# Designing a minibinder for a Diabrotica fatty acid-binding protein

A methionine on a target loop marks this site on the liver-like fatty acid-binding protein from Diabrotica. Both the second and third helices of an 83-residue minibinder rest against it.

Target sequence: MIPSGSYTVSDKGTFQDYLKAIGYSGDVVIFTLDVIHDGDRFTINEKHGDRVKSTTFTVGEEFDEIIMGKPVPSMASIDNDTLTIKNGDTTKTFTVTPTGLEILYKTQNASGTLIFKKD

Starting binder: MSEEEKRRLREKFERNLAVLERIIETGENREFADMALYSLKETREEIREAGEEVTAEELARFERLEGELERLQELERERLARQ

A model of the two together, with the target as the first chain:
Amino acid sequence: MIPSGSYTVSDKGTFQDYLKAIGYSGDVVIFTLDVIHDGDRFTINEKHGDRVKSTTFTVGEEFDEIIMGKPVPSMASIDNDTLTIKNGDTTKTFTVTPTGLEILYKTQNASGTLIFKKD
Amino acid sequence: MSEEEKRRLREKFERNLAVLERIIETGENREFADMALYSLKETREEIREAGEEVTAEELARFERLEGELERLQELERERLARQ
Repeated sequence: MIPSGSYTVSDKGTFQDYLKAIGYSGDVVIFTLDVIHDGDRFTINEKHGDRVKSTTFTVGEEFDEIIMGKPVPSMASIDNDTLTIKNGDTTKTFTVTPTGLEILYKTQNASGTLIFKKD
Repeated sequence: MSEEEKRRLREKFERNLAVLERIIETGENREFADMALYSLKETREEIREAGEEVTAEELARFERLEGELERLQELERERLARQ
């Protein structure tokens, strides 16, 4: 199970390659995730400086993740302490590491990892 | 900071302006809008630390795009509150 806490990007991994593959030419920046949960109820705060995007969901129940003002049908699942969130055609798989988290971003034809240190 | 490094920062700023603008216009890769915006803020601060500033045109584009992103996010918050 992912420990509740604050996680900050510590290694860009292959995330830049993933972004390029899906047509995103911007630069990866360092940002922070707050992961908060009690049982299967999660809140994830994605923080880029003073901007916070907060998403709350219950594993196994459909929810909308708000992306640039638009709800995207989404679902989260847990398997062997790994959290997977599906947003439309994209999945994000959160895996606990010795120092924090790794997120695998995946689409139909591309994938990449972003590595976080627990603060 | 060298003139080459300053030029690279300005090119980075323009590149990420175009990225954010494309996200807003097309809706593609919208999940990265906040990352694009933060890259712009961070790069602008790097330029300012080097004793320079983005052009007035670049700043106007940046402010317009930031405002549009905030407006879209506010509209969605209002929609959800009415449910």

The methionine is the target's M68. Elsewhere the site offers a hydrophobic patch around F15 and Y24, an acidic D27 and a basic R51. All structures and binding outcomes here are computer predictions, with no laboratory measurement behind them. Each variant is compared with its parent, the best design up to that point, and every mutation is in the binder.

## 1. What happens with S to R at position 39 and E to D at position 42?

Both residues sit in helix 2, where S39 grazes the target's D27 and V29, and E42 grazes V29. The variant ranks far worse, and the model cannot place it confidently on the target. Arginine may be too bulky here, or aspartate may weaken the helix, but the two effects cannot be separated.

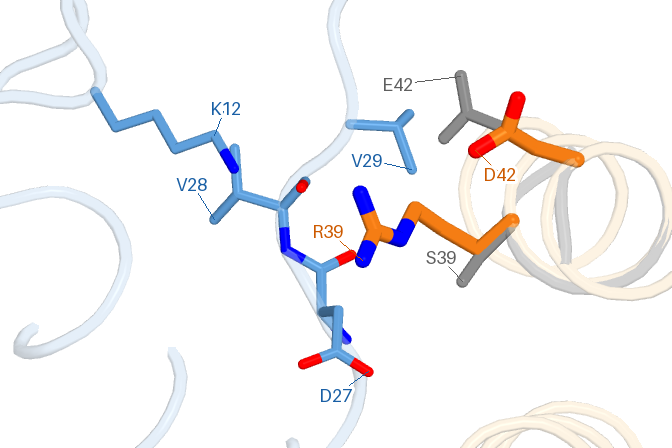
S to R at position 39 and E to D at position 42, overlaid on the parent's pose near target D27, V28 and V29, with old side chains gray, new ones orange and target residues blue. The close-ups each come from a single predicted structure, whose polar contacts are dashed; the text follows the consensus of the predictions, so the two can differ.

## 2. What about R to F at position 15 with L to W at position 69?

In helix 1, R15 forms a salt bridge with the target's D27. In helix 3, L69 lies against the target's M68. The pair is predicted to be very harmful, and no reliable complex emerges. Phenylalanine cannot make the salt bridge and tryptophan may crowd M68, so either could be responsible.

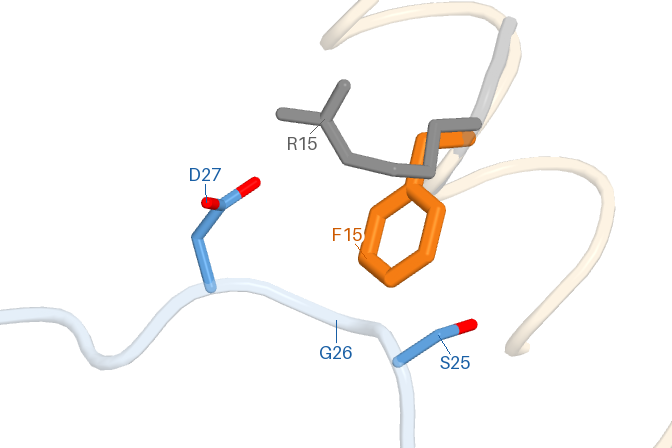
R to F at position 15, overlaid on the parent's pose beside target S25, G26 and D27.

## 3. How does E to Q at position 31 fare?

E31, in the loop between helices 1 and 2, leans on the target's I67. The ranking hardly moves, so the parent stays. Glutamine keeps the same contact, suggesting that the negative charge contributes little here.

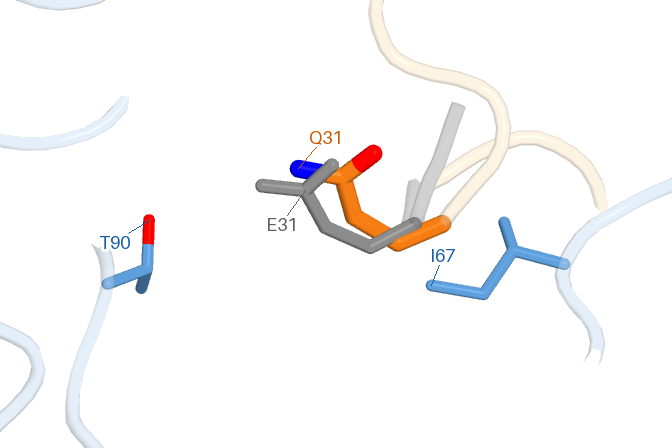
E to Q at position 31, with target I67 and T90.

## 4. What does Q to R at position 73 do?

Q73 in helix 3 hydrogen-bonds to the target's R51. This variant ranks far better and becomes the parent. The arginine hydrogen-bonds to the backbone of target V52, while the binder's L72 and R79 gain contacts with M68 and P71, respectively. A longer reach and a better-seated helix may outweigh the repulsion expected from nearby R51.

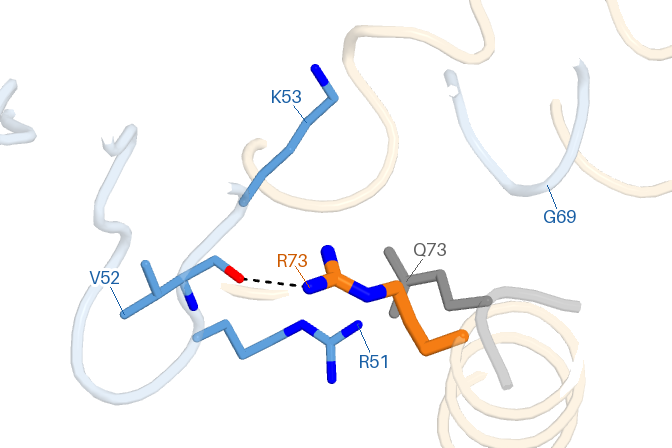
Q to R at position 73, with target R51, V52 and K53.

## 5. What follows from A to P at position 36?

A36 in helix 2 only brushes the target's Y24. The mutation is predicted to be very harmful, leaving the binder's placement uncertain. Proline lacks the backbone NH that a helix needs, so it probably distorts the segment carrying the binder's D34 and M35.

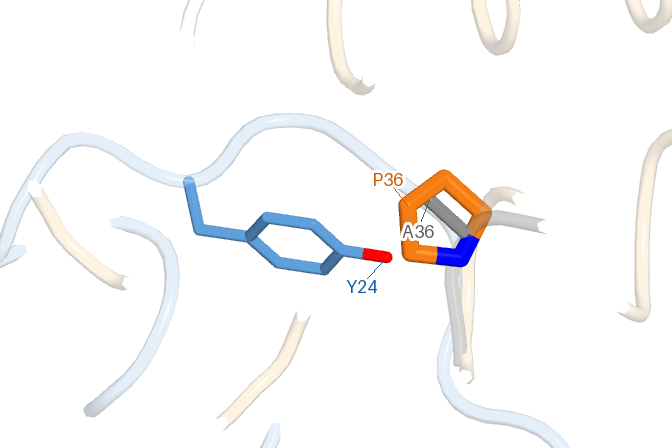
A to P at position 36, beside target Y24.

## 6. How does E to D at position 76 compare?

In the parent, E76 of helix 3 rests on the target's I66. The variant ranks better, and the mutation is carried forward. Aspartate keeps that contact, adds one with M68 and hydrogen-bonds to the backbone of G69. The shorter side chain seems to put its carboxylate where the target loop can use it.

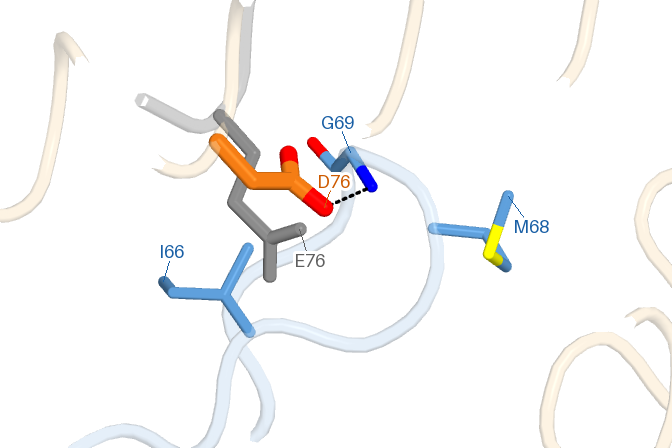
D replacing E at position 76, with target I66, M68 and G69.

## 7. What is the effect of D to M at position 34?

D34 in helix 2 touches the target's H48 and forms a salt bridge with R51. The variant ranks worse. Methionine still lies against R51, but the salt bridge and the H48 contact disappear, and the binder's K41 now sits near R51's like charge. Hydrophobic contact appears to be a poor substitute for the charge pair.

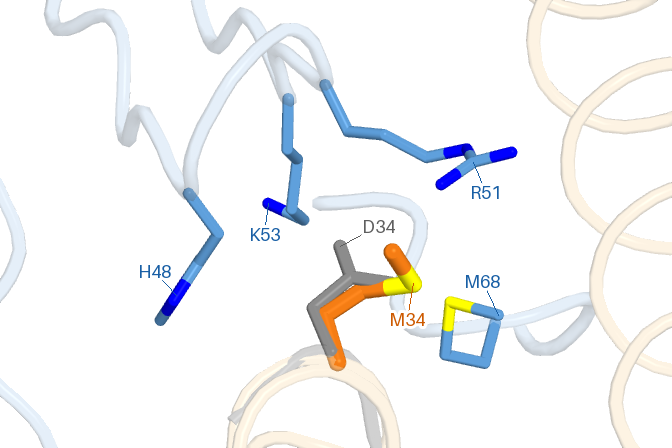
D to M at position 34, with target H48, R51 and M68.

## 8. What about E to R at position 31 with E to S at position 42?

The binder's E31 contacts the target's I67, and E42 only skims V29. Together the mutations rank far worse, with no dependable pose to inspect. Glutamine is tolerated at 31, so losing that charge alone is an unlikely cause. Arginine's bulk or positive charge could be at fault, as could serine's weaker preference for a helix.

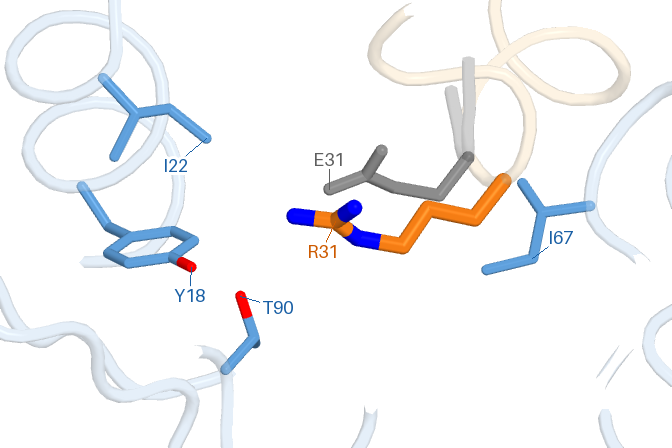
E to R at position 31, overlaid on the parent's pose near target Y18, I22 and I67.

## 9. What comes of L to A at position 69?

The binder's L69 presses on the target's M68. Replacing it is predicted to be very harmful. Alanine scarcely reaches M68 or R51, which suggests that this position needs enough hydrophobic bulk to fill the space beside the methionine.

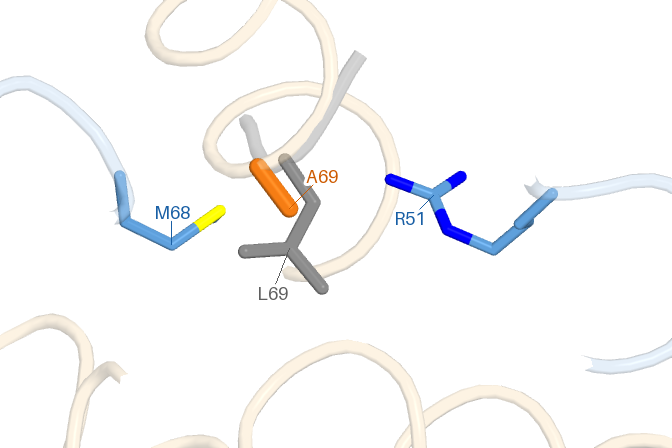
L to A at position 69, with target R51 and M68.

## 10. How do V to A at position 19 and Y to F at position 38 fare together?

V19 in helix 1 contacts the target's Y24, S25 and G26, while Y38 in helix 2 covers V29, H48 and G49. The variant ranks better, and both mutations enter the parent. Phenylalanine keeps the tyrosine's contacts. Alanine touches only Y24, but the binder's N16 now packs against G26 and D27, and its I23 against Y24. The smaller residue may let helix 1 settle closer, though this variant alone cannot assign the credit.

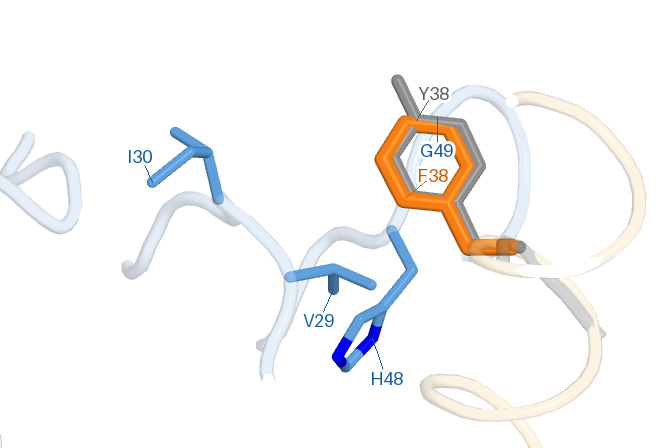
Y to F at position 38, with target V29, H48 and G49.

## 11. What happens with R to W at position 15 and S to Q at position 39?

The binder's R15 pairs with the target's D27, and S39 lightly touches D27 and V29. This combination ranks far worse. Tryptophan contacts S25 and hydrogen-bonds to its backbone, and glutamine meets V29. However, the salt bridge is gone, as are the contacts of binder K12 with D27 and binder N16 with G26. A looser hold on this loop is a plausible cause, although neither mutation is tested alone.

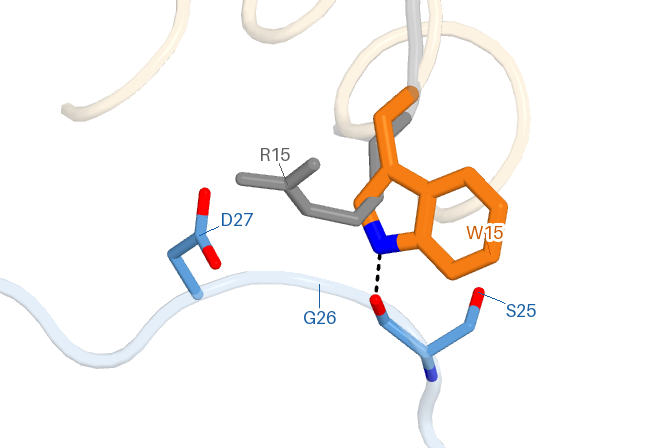
R to W at position 15, with target S25, G26 and D27.

## 12. What does F to M at position 38 do?

The binder's F38 lies across the target's V29, H48 and G49. The swap is predicted to be harmless, but offers no gain and is not kept. Methionine retains V29 and H48 while losing G49, so an aromatic ring seems optional.

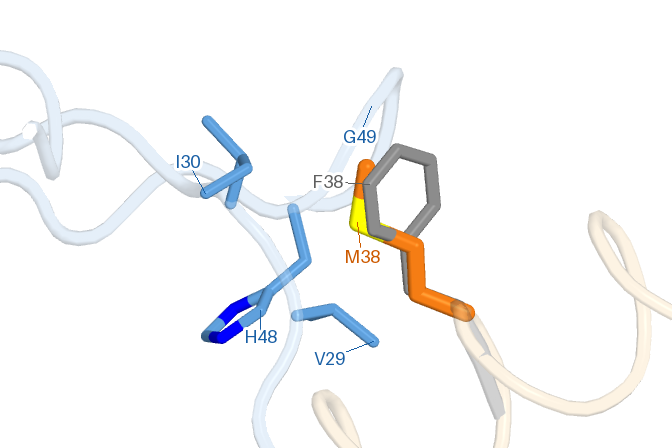
F to M at position 38, with target V29, H48 and G49.

## 13. What about F to Y at position 38?

This restores the starting residue where the parent's F38 meets the target's V29, H48 and G49. The variant ranks level with the parent, which stays. Tyrosine makes the same contacts, so its hydroxyl appears to matter little. That points to alanine at 19 as the source of the gain in variant 10.

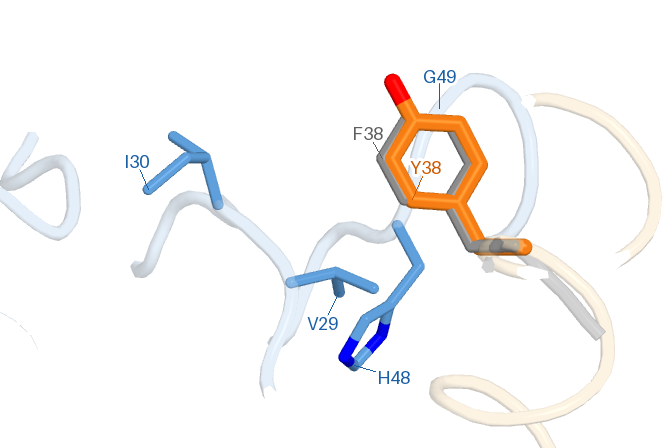
F to Y at position 38, with target V29, H48 and G49.

## 14. How does F to Y at position 38 combine with L to I at position 69?

In the parent, F38 covers the target's V29, H48 and G49, and L69 meets M68. Again the ranking is essentially unchanged, and neither mutation is kept. Both new residues preserve those contacts. Since tyrosine alone is neutral, isoleucine seems an adequate replacement for leucine, supplying the bulk that alanine lacks.

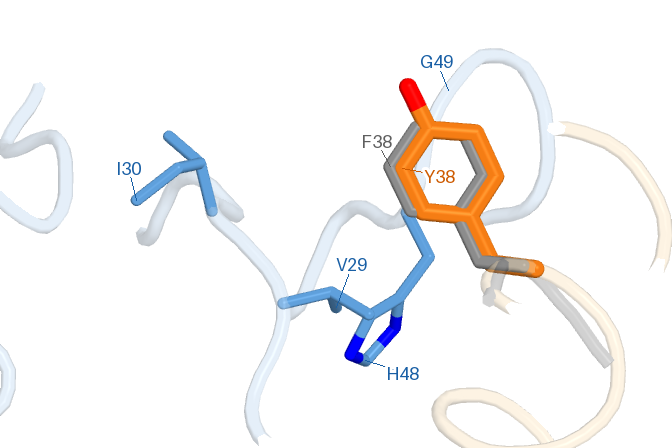
F to Y at position 38 in the double mutant, with target V29, H48 and G49.

## 15. What is the effect of R to N at position 79?

R79, late in helix 3, hydrogen-bonds to the backbone of the target's G69. The mutation is predicted to be harmless, with no advantage over the parent. Asparagine makes no lasting contact with the target, so the arginine's hydrogen bond is probably worth little.

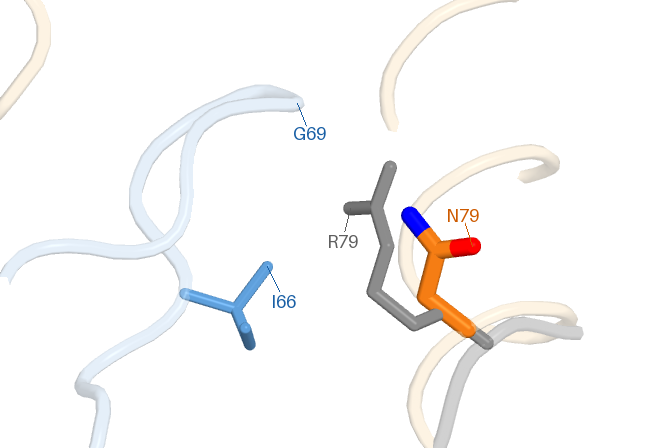
R to N at position 79, with target I66 and G69.

## 16. What about R to L at position 79?

The parent still has R79 and its hydrogen bond to the target's G69 backbone. This mutation is predicted to be helpful and is carried forward. Leucine nestles against the target's I66, G69 and P71, and the binder's L75 also reaches G69. This largely nonpolar surface apparently suits a hydrophobic side chain better than arginine or asparagine.

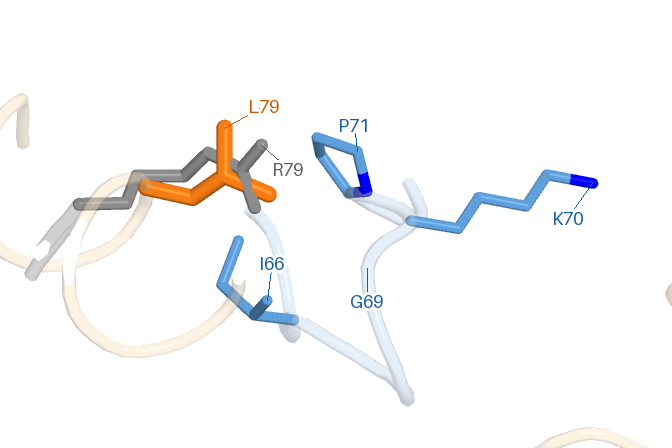
R to L at position 79, with target I66, G69 and P71.

## 17. What comes of D to K at position 76?

The binder's D76 touches the target's I66 and M68 and hydrogen-bonds to the backbone of M68 and G69. The variant ranks worse and is dropped. Lysine keeps I66 and finds the backbone of S54, but gives up the bonds to the loop. Unlike aspartate, it cannot accept hydrogen bonds from backbone NH groups, which may explain the loss.

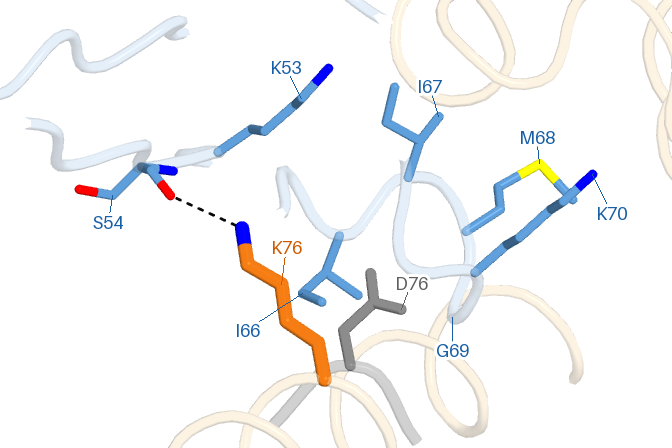
D to K at position 76, with target S54, I66, M68 and G69.

## What does this target want from a binder?

The best design is variant 16, which ranks far better than the start and has a confidently predicted interface. It carries V to A at position 19, Y to F at position 38, Q to R at position 73, E to D at position 76 and R to L at position 79.

Final binder: MSEEEKRRLREKFERNLAALERIIETGENREFADMALFSLKETREEIREAGEEVTAEELARFERLEGELERLRELDRELLARQ

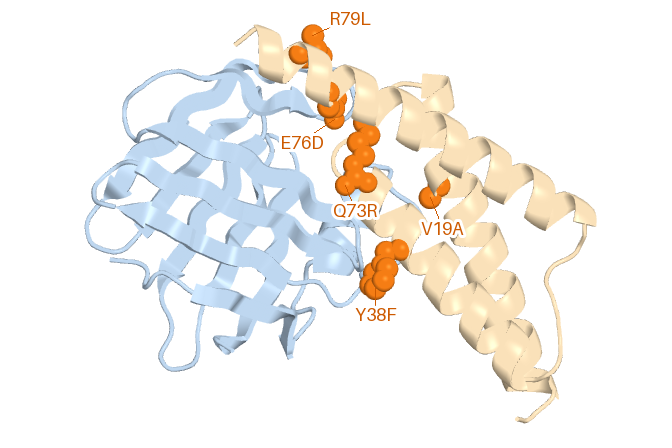
The final complex, with the target pale blue, the binder pale orange and the side chains that differ from the start as orange spheres.

Around the target's M68 loop, the predictions favor leucine or isoleucine at binder position 69, a short acidic residue at 76 to bond with the backbone, and leucine at 79 against I66 and P71. Near the target's R51, they favor aspartate at 34 and, despite the like charge, arginine at 73. The gain from that arginine is not fully explained, since its hydrogen bond to V52 is absent from the final model.

Beside the target's Y24, a small residue is preferred at binder position 19. Position 38 accepts phenylalanine, tyrosine or methionine against V29 and H48. The binder's F32 and M35 cover the hydrophobic patch around Y24 and its E70 pairs with R51, though none of these is tested by mutation.

The predictions argue against proline at 36, alanine at 69, methionine at 34 and lysine at 76. They also suggest keeping the binder's R15 paired with D27 and being cautious with larger residues at 39, replacements at 42 and arginine at 31, although that evidence comes only from double mutants.